A tryptophan on a target loop offers its broad, flat ring to several side chains of the starting nanobody. The target is a DUF1905 domain-containing protein from Gemmatimonadota, possibly just one domain of it. Structures and effects on binding are all computed, reflecting how a structure prediction model judges the interface, with nothing measured.

Target sequence: MSVSYGGEFTAKLRRYPGKGGWTFAPVPEEYAPRVTHGWGRTPVHATVDGVTWETSVWRGKNGETLLAIPKHVRRGKGDGDAVRVAIRFTAL

Starting nanobody: QVQLQESGGGLVQPGGSLRLSCAASGSIEDIKFWGWYRQPPGKQREWVATISSGGDTKYADSVKGRFAISRDNAKNTVYLQMNDLKPEDTAVYYCNALDEEGDSWGQGTQVTVSS

The two are predicted to dock like this:
């Protein structure tokens, strides 16, 4: 049985036009993976407003960790709106 | 949706080589990263290699210099060339692709390195 890390938090969505126009939820440092795979990526299981799927979080050069939120998960929420997020991952 | 299918796994002696293939189909135009992970017996799945849509590559330290990831855009196929294989490389190898919708994973292909 693998050890699981992560946590649950509320995040304000941010739209990043320069990142393909994707919408992200910032992940607080205390819940963010410490070890990343190429380009700051770590696979996670994400739950946002009750919808669970497999994805990755991305740590940028500024140290901020971001979770991309697909349109069907956001259900019309956009930049500045709050979502309830849980992430779970097994890599340190 | 992106569908991924691995092939090329098998049994090989230490020091040998294998080439894994991962064919992608479906909504593949927005994929930003392709990668290989592996899960050794009784251990957590671990990162092996990643290639970006621009062709840049990165590797885990344990495979650097022995493994090479590549992509054939015409065939929508990602490869993992594995050279100088060691018993520690024994694992199920998973292909991965990442876009905004999340990660897509293949079913895995077994690689066994044994005398």
């Amino acid at each position: 049985m693998s050890v699981s890390y992560g946590g649950e938090f509320t995040a304000k969505l941010r739209r990043y036009p320069g990142k393909g126009g994707w919408t992200f939820a910032p992940v607080p440092e205390e819940y963010a993976p410490r070890v990343t795979h190429g380009w700051g990526r770590t696979p996670v299981h994400a739950t946002v407003d009750g919808v669970t799927w497999e994805t990755s979080v991305w740590r940028g050069k500024n140290g901020e960790t971001l979770l991309a939120i697909p349109k069907h998960v956001r259900r019309g929420k956009g930049d500045g709106d709050a979502v309830r997020v849980a992430i779970r991952f097994t890599a340190l | 949706q992106v569908q991924l299918q691995e092939s090329g796994g098998g049994l090989v002696q230490p020091g040998g080589s294998l080439r894994l293939s991962c064919a992608a189909s479906g909504s593949i135009e927005d994929i930003k990263f392709w990668g290989w992970y592996r899960q050794p017996p009784g251990k957590q799945r671990e990162w092996v290699a990643t290639i970006s849509s621009g062709g840049d590559t990165k590797y885990a330290d344990s495979v650097k210099g022995r493994f090479a990831i590549s992509r054939d855009n015409a065939k929508n196929t990602v490869y993992l060339q594995m050279n100088d294989l060691k018993p520690e490389d024994t694992a199920v190898y998973y292909c991965n692709a990442l876009d905004e919708e999340g990660d897509s994973w293949g079913q895995g292909t077994q690689v066994t390195v044994s005398s």

Residues are numbered sequentially along each chain, without an antibody numbering scheme. Each step makes one replacement in the incumbent, the best design so far, and is compared with it.

The binder's E101, in CDR3, rests against target P70 and hydrogen bonds to H72. What does E101D do?

Prediction: Affinity is expected to stay about the same, so the incumbent stands. The shorter aspartate only grazes target W53, E54, P70 and H72. Since the hydrogen bond goes at no evident cost, it probably contributes little.

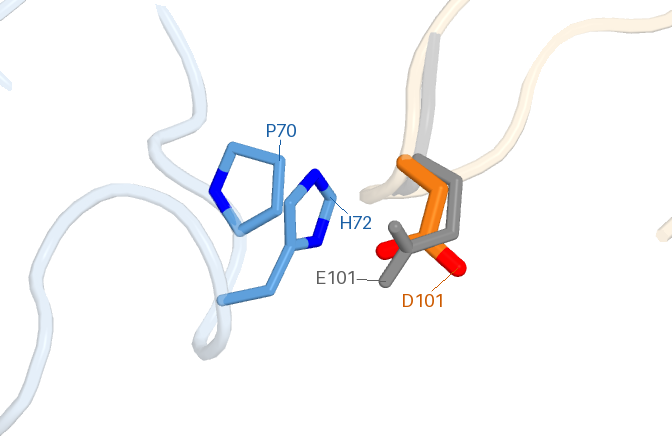
E101D beside target P70 and H72, with the old side chain gray, the new one orange and target residues blue. In every panel, a dashed line is a polar contact in that particular model; some don't hold up in repeat predictions, and the text doesn't count them.

In CDR2, the binder's D56 lies against that loop tryptophan, target W39. How does D56L compare?

Prediction: The model finds the variant about as likely to bind, and it is set aside. Leucine also touches W39, while binder K58 loses contact with target G38. A greasier neighbor for the ring seems to offer no net gain here.

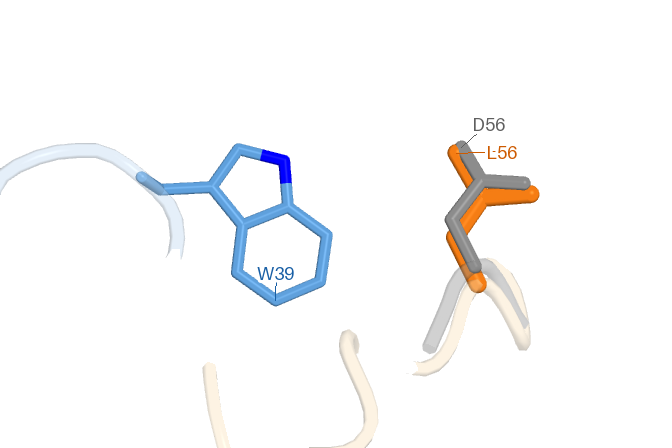
D56L with target W39.

The binder's F33, in CDR1, also leans on target W39. What follows from F33L?

Prediction: No real change in affinity is expected, and F33 stays. Leucine keeps the W39 contact and reaches target W58 as well, suggesting that a nonaromatic hydrophobic group can do this job.

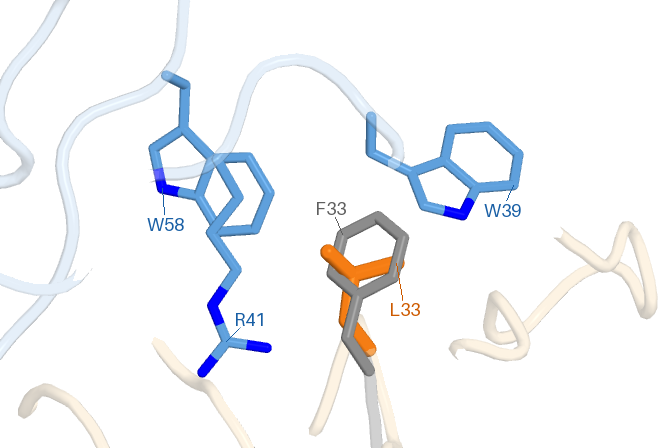
F33L among target W39, R41 and W58.

What if the same phenylalanine against target W39 becomes serine, in F33S?

Prediction: This design is less likely to bind, by the model, and is dropped. It yields no reliable pose, so its contacts cannot be read. Given that leucine is tolerated, the loss of hydrophobic bulk is a plausible cause.

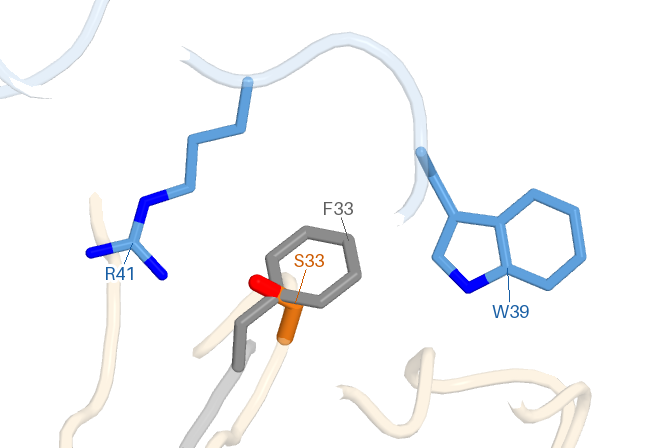
F33S with target W39 and R41.

The binder's L98, in CDR3, sits against target R41 and S56. What is the effect of L98F?

Prediction: The replacement is expected to enhance affinity greatly, and this design becomes the incumbent. Phenylalanine retains both contacts and extends to target W22 and W58. Its ring probably fills a space that leucine only partly occupies, between aromatic side chains and an arginine, all good partners for a flat ring.

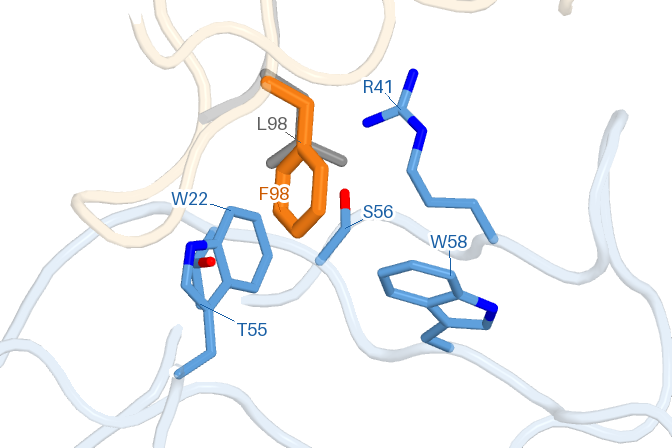
L98F among target W22, R41, T55, S56 and W58.

The binder's D103, in CDR3, forms a salt bridge with target R41, pairs backbone to backbone with E54, touches T55 and hydrogen bonds to S56. How does D103N fare?

Prediction: By the model, the variant is more likely to bind, and it takes over as incumbent. Asparagine gives up the salt bridge but hydrogen bonds to target R41, E54, S56 and the T55 backbone, with the backbone pairing intact. An amide can both donate and accept hydrogen bonds, and it removes a negative charge near E54, which may explain the gain. Elsewhere, binder D99 and E100 meet target W22 and A68 respectively, while binder Y37 loses contact with target R41 and P43.

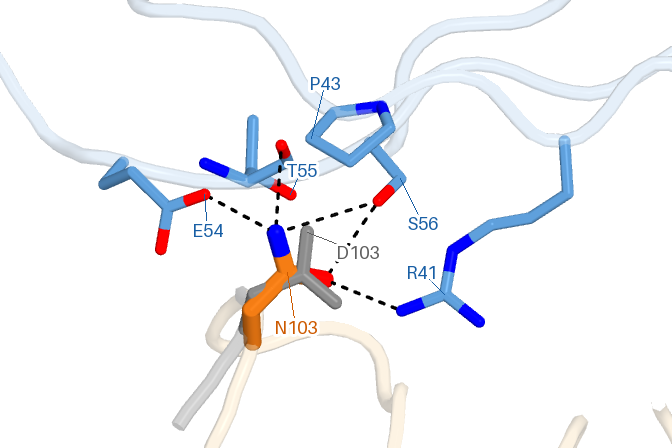
D103N among target R41, P43, E54, T55 and S56.

Next door in CDR3, the binder's G102 only brushes target W53, E54 and T55. What happens with G102K?

Prediction: Lysine is expected to reduce affinity, so glycine remains. The new side chain makes the same faint contacts, with no salt bridge to E54. Binder K32 loses target W22 and W58, and framework contacts shift. The loop may depend on glycine's backbone freedom, though the local contacts do not settle this.

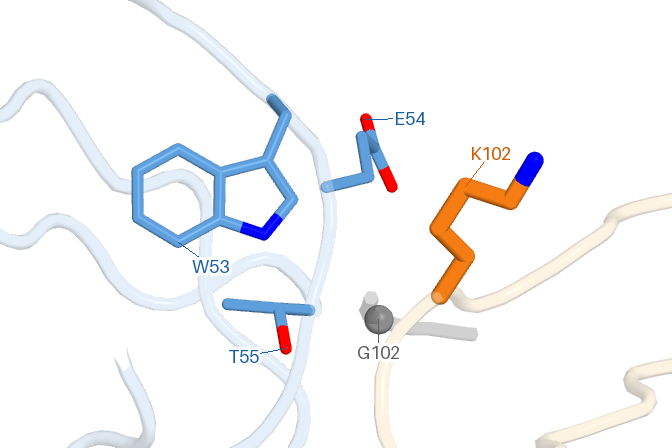
G102K beside target W53, E54 and T55.

The binder's D56 still lies against target W39. What comes of reversing its charge with D56R?

Prediction: Expected affinity is essentially unchanged, and the incumbent holds. Arginine touches W39 too, and binder Y37 regains target P43. With acidic, hydrophobic and basic residues performing alike, this position appears indifferent to charge.

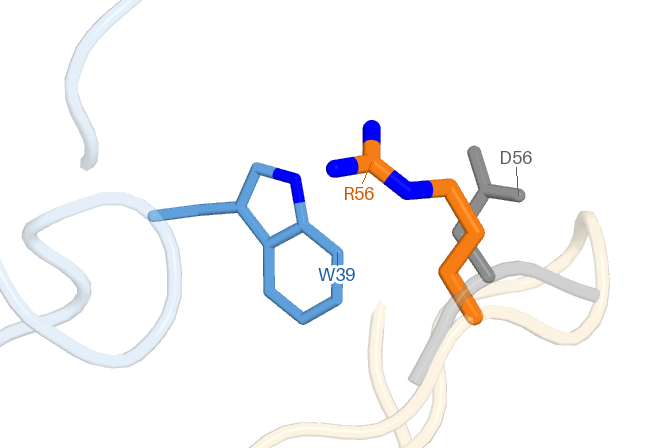
D56R with target W39.

The binder's N103 hydrogen bonds to target R41, E54, S56 and the T55 backbone. How does the model judge N103Y?

Prediction: The variant is far less likely to bind, by the model, and N103 is kept. Tyrosine preserves the R41 hydrogen bond and the backbone pairing with E54, but merely rests against P43, T55 and S56. Binder N96 also loses its hydrogen bond to target R41. A bulky ring seems a poor substitute for a compact polar group along this strand.

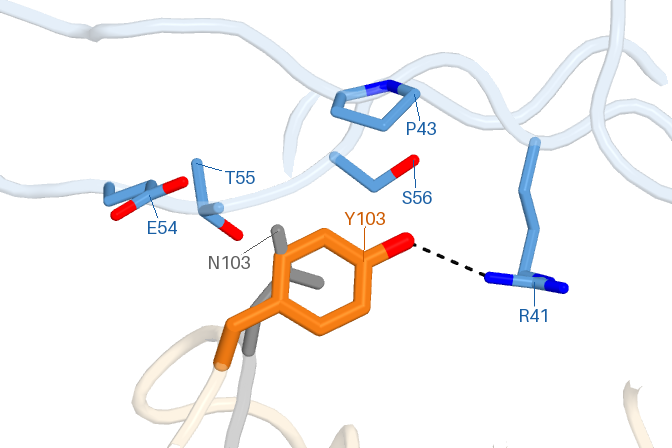
N103Y among target R41, P43, E54, T55 and S56.

The binder's F98 contacts target W22, R41, S56 and W58. What does F98T bring?

Prediction: A large drop in affinity is expected, and the replacement is discarded. Threonine hydrogen bonds to R41 and still touches W58, but no longer reaches W22 or S56. Binder K32 and D99 lose target W58 and W22 respectively. The new hydrogen bond apparently cannot repay the missing ring surface.

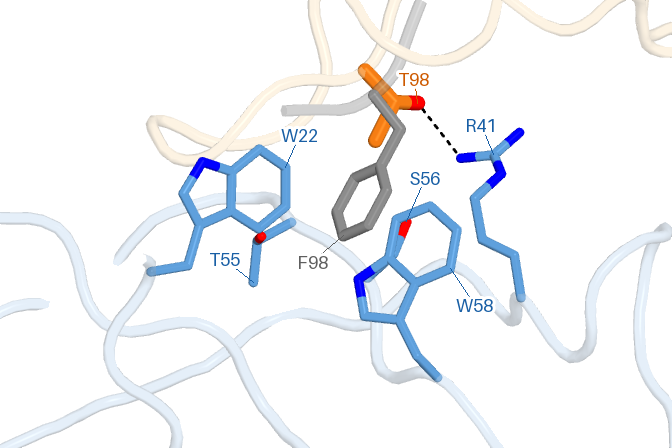
F98T among target W22, R41, T55, S56 and W58.

With binder F98 again set among target W22, R41, S56 and W58, what about F98S?

Prediction: The model rates this design much less likely to bind, leaving the incumbent in place. Serine behaves like threonine, bonding to R41 and touching W58 while losing W22 and S56. Both results suggest that a small hydroxyl side chain leaves the space underfilled.

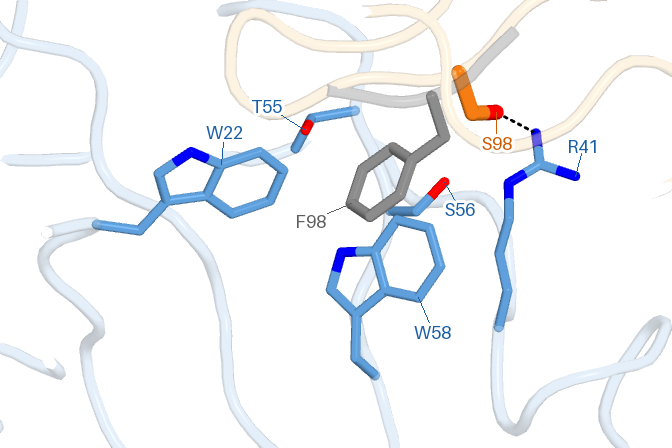
F98S with target W22, R41, T55, S56 and W58.

Glutamine is a longer polar residue. How does F98Q do in place of the ring that spans target W22, R41, S56 and W58?

Prediction: It is expected to reduce affinity and is not adopted. Glutamine hydrogen bonds to R41 and S56 and touches W58, but misses W22. Its extra reach may be why it suffers less than threonine or serine.

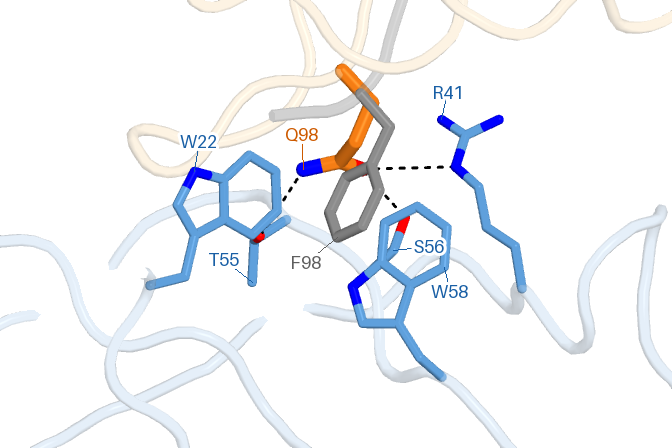
F98Q among target W22, R41, T55, S56 and W58.

The binder's D30, in CDR1, makes only glancing contact with target W22. What results from D30M?

Prediction: The model sees binding as about equally likely, so D30 stays. Methionine settles against target G20, and binder Y37 picks up target P43. Position 30 probably lies at the rim, where a contact with glycine buries little surface.

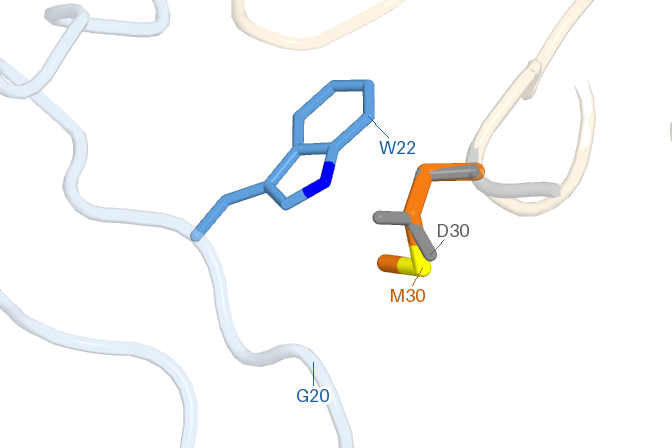
D30M near target G20 and W22.

The binder's S52, in CDR2, touches target W39. Where does S52N leave the design?

Prediction: Asparagine is expected to enhance affinity, and the variant is the new incumbent. Its partner is still W39, while binder Y37 gains target P43 and binder E100 loses target P70. The larger amide may cover the tryptophan ring better, but the contacts alone do not explain the improvement.

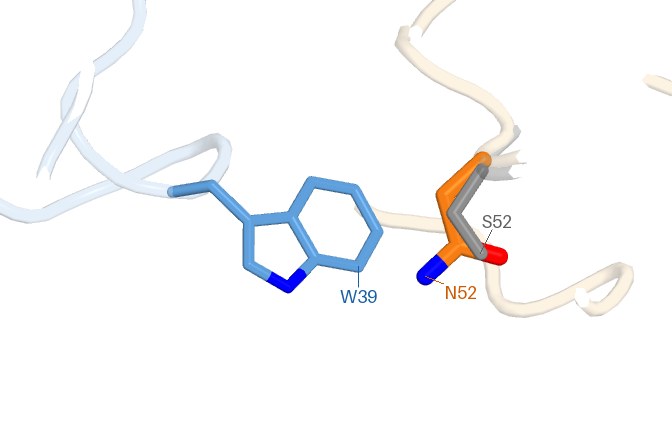
S52N with target W39.

Binder F98 continues to touch target W22, R41, S56 and W58. What is the outcome of F98W?

Prediction: Binding becomes less likely, by the model, and phenylalanine is retained. Tryptophan keeps all those partners and adds a hydrogen bond to target T55, while binder E100 gains target I69 and P70. The contacts therefore give no clear reason for the decline. The larger ring may fit less comfortably and nudge the loop.

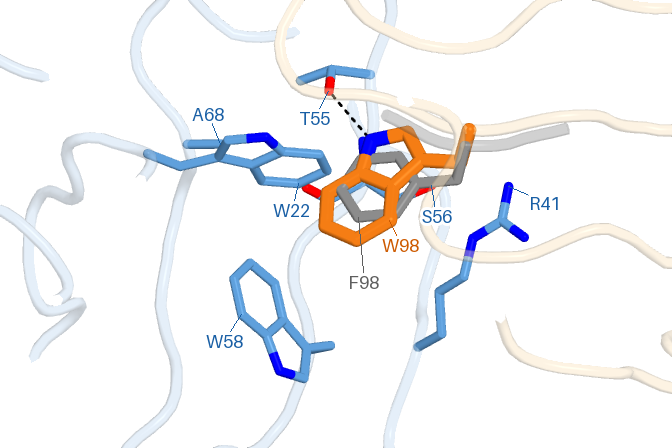
F98W among target W22, R41, T55, S56, W58 and A68.

The binder's K32, in CDR1, lies against target W22 and W58. What does K32R change?

Prediction: Reduced affinity is expected, so the incumbent keeps its lysine. Arginine touches W22 but loses W58, and binder F33 loses target R41. As the charge is the same, shape is the likelier cause, with lysine's slimmer tip perhaps fitting better by the tryptophans.

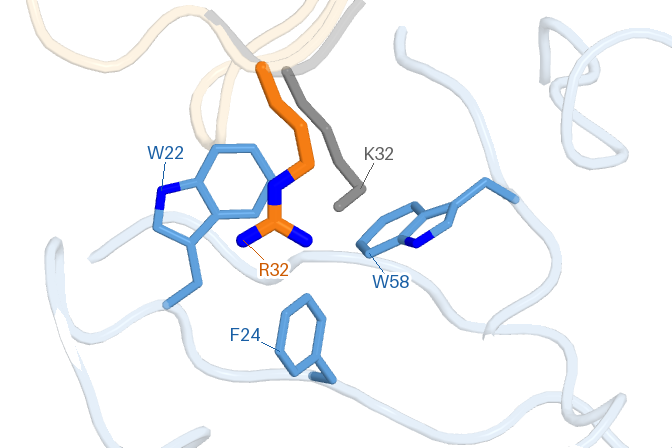
K32R beside target W22, F24 and W58.

The best design overall carries L98F, D103N and S52N. It is far more likely to bind than the starting nanobody, by the model, although the predicted interface is only moderately confident.

Final nanobody: QVQLQESGGGLVQPGGSLRLSCAASGSIEDIKFWGWYRQPPGKQREWVATINSGGDTKYADSVKGRFAISRDNAKNTVYLQMNDLKPEDTAVYYCNAFDEEGNSWGQGTQVTVSS

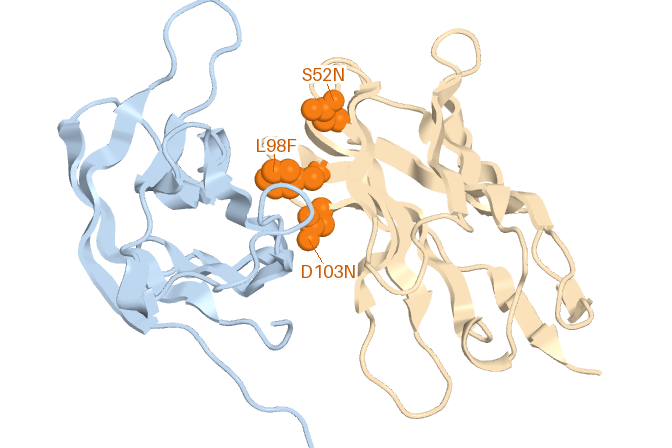
The final complex, with the target pale blue, the binder pale orange and side chains that differ from the start as orange spheres.

The predictions favor, above all, phenylalanine at binder position 98, where it spans target W22, R41, S56 and W58. Leucine, threonine, serine, glutamine and tryptophan all fall short there, so both ring surface and size appear to matter. At binder 103, they favor a compact neutral amide that hydrogen bonds to target R41 and the E54 to S56 strand, over either aspartate or, especially, tyrosine.

Around target W39, the model prefers a hydrophobic residue at binder 33, either phenylalanine or leucine, and asparagine over serine at 52. It also favors keeping binder K32 against target W22 and W58, and glycine at binder 102. Binder positions 30, 56 and 101 tolerate the replacements tried without benefiting from them. The changes to avoid, on these predictions, are trading hydrophobic bulk for polar groups at 33 or 98, oversized rings at 98 or 103, arginine at 32 and lysine at 102.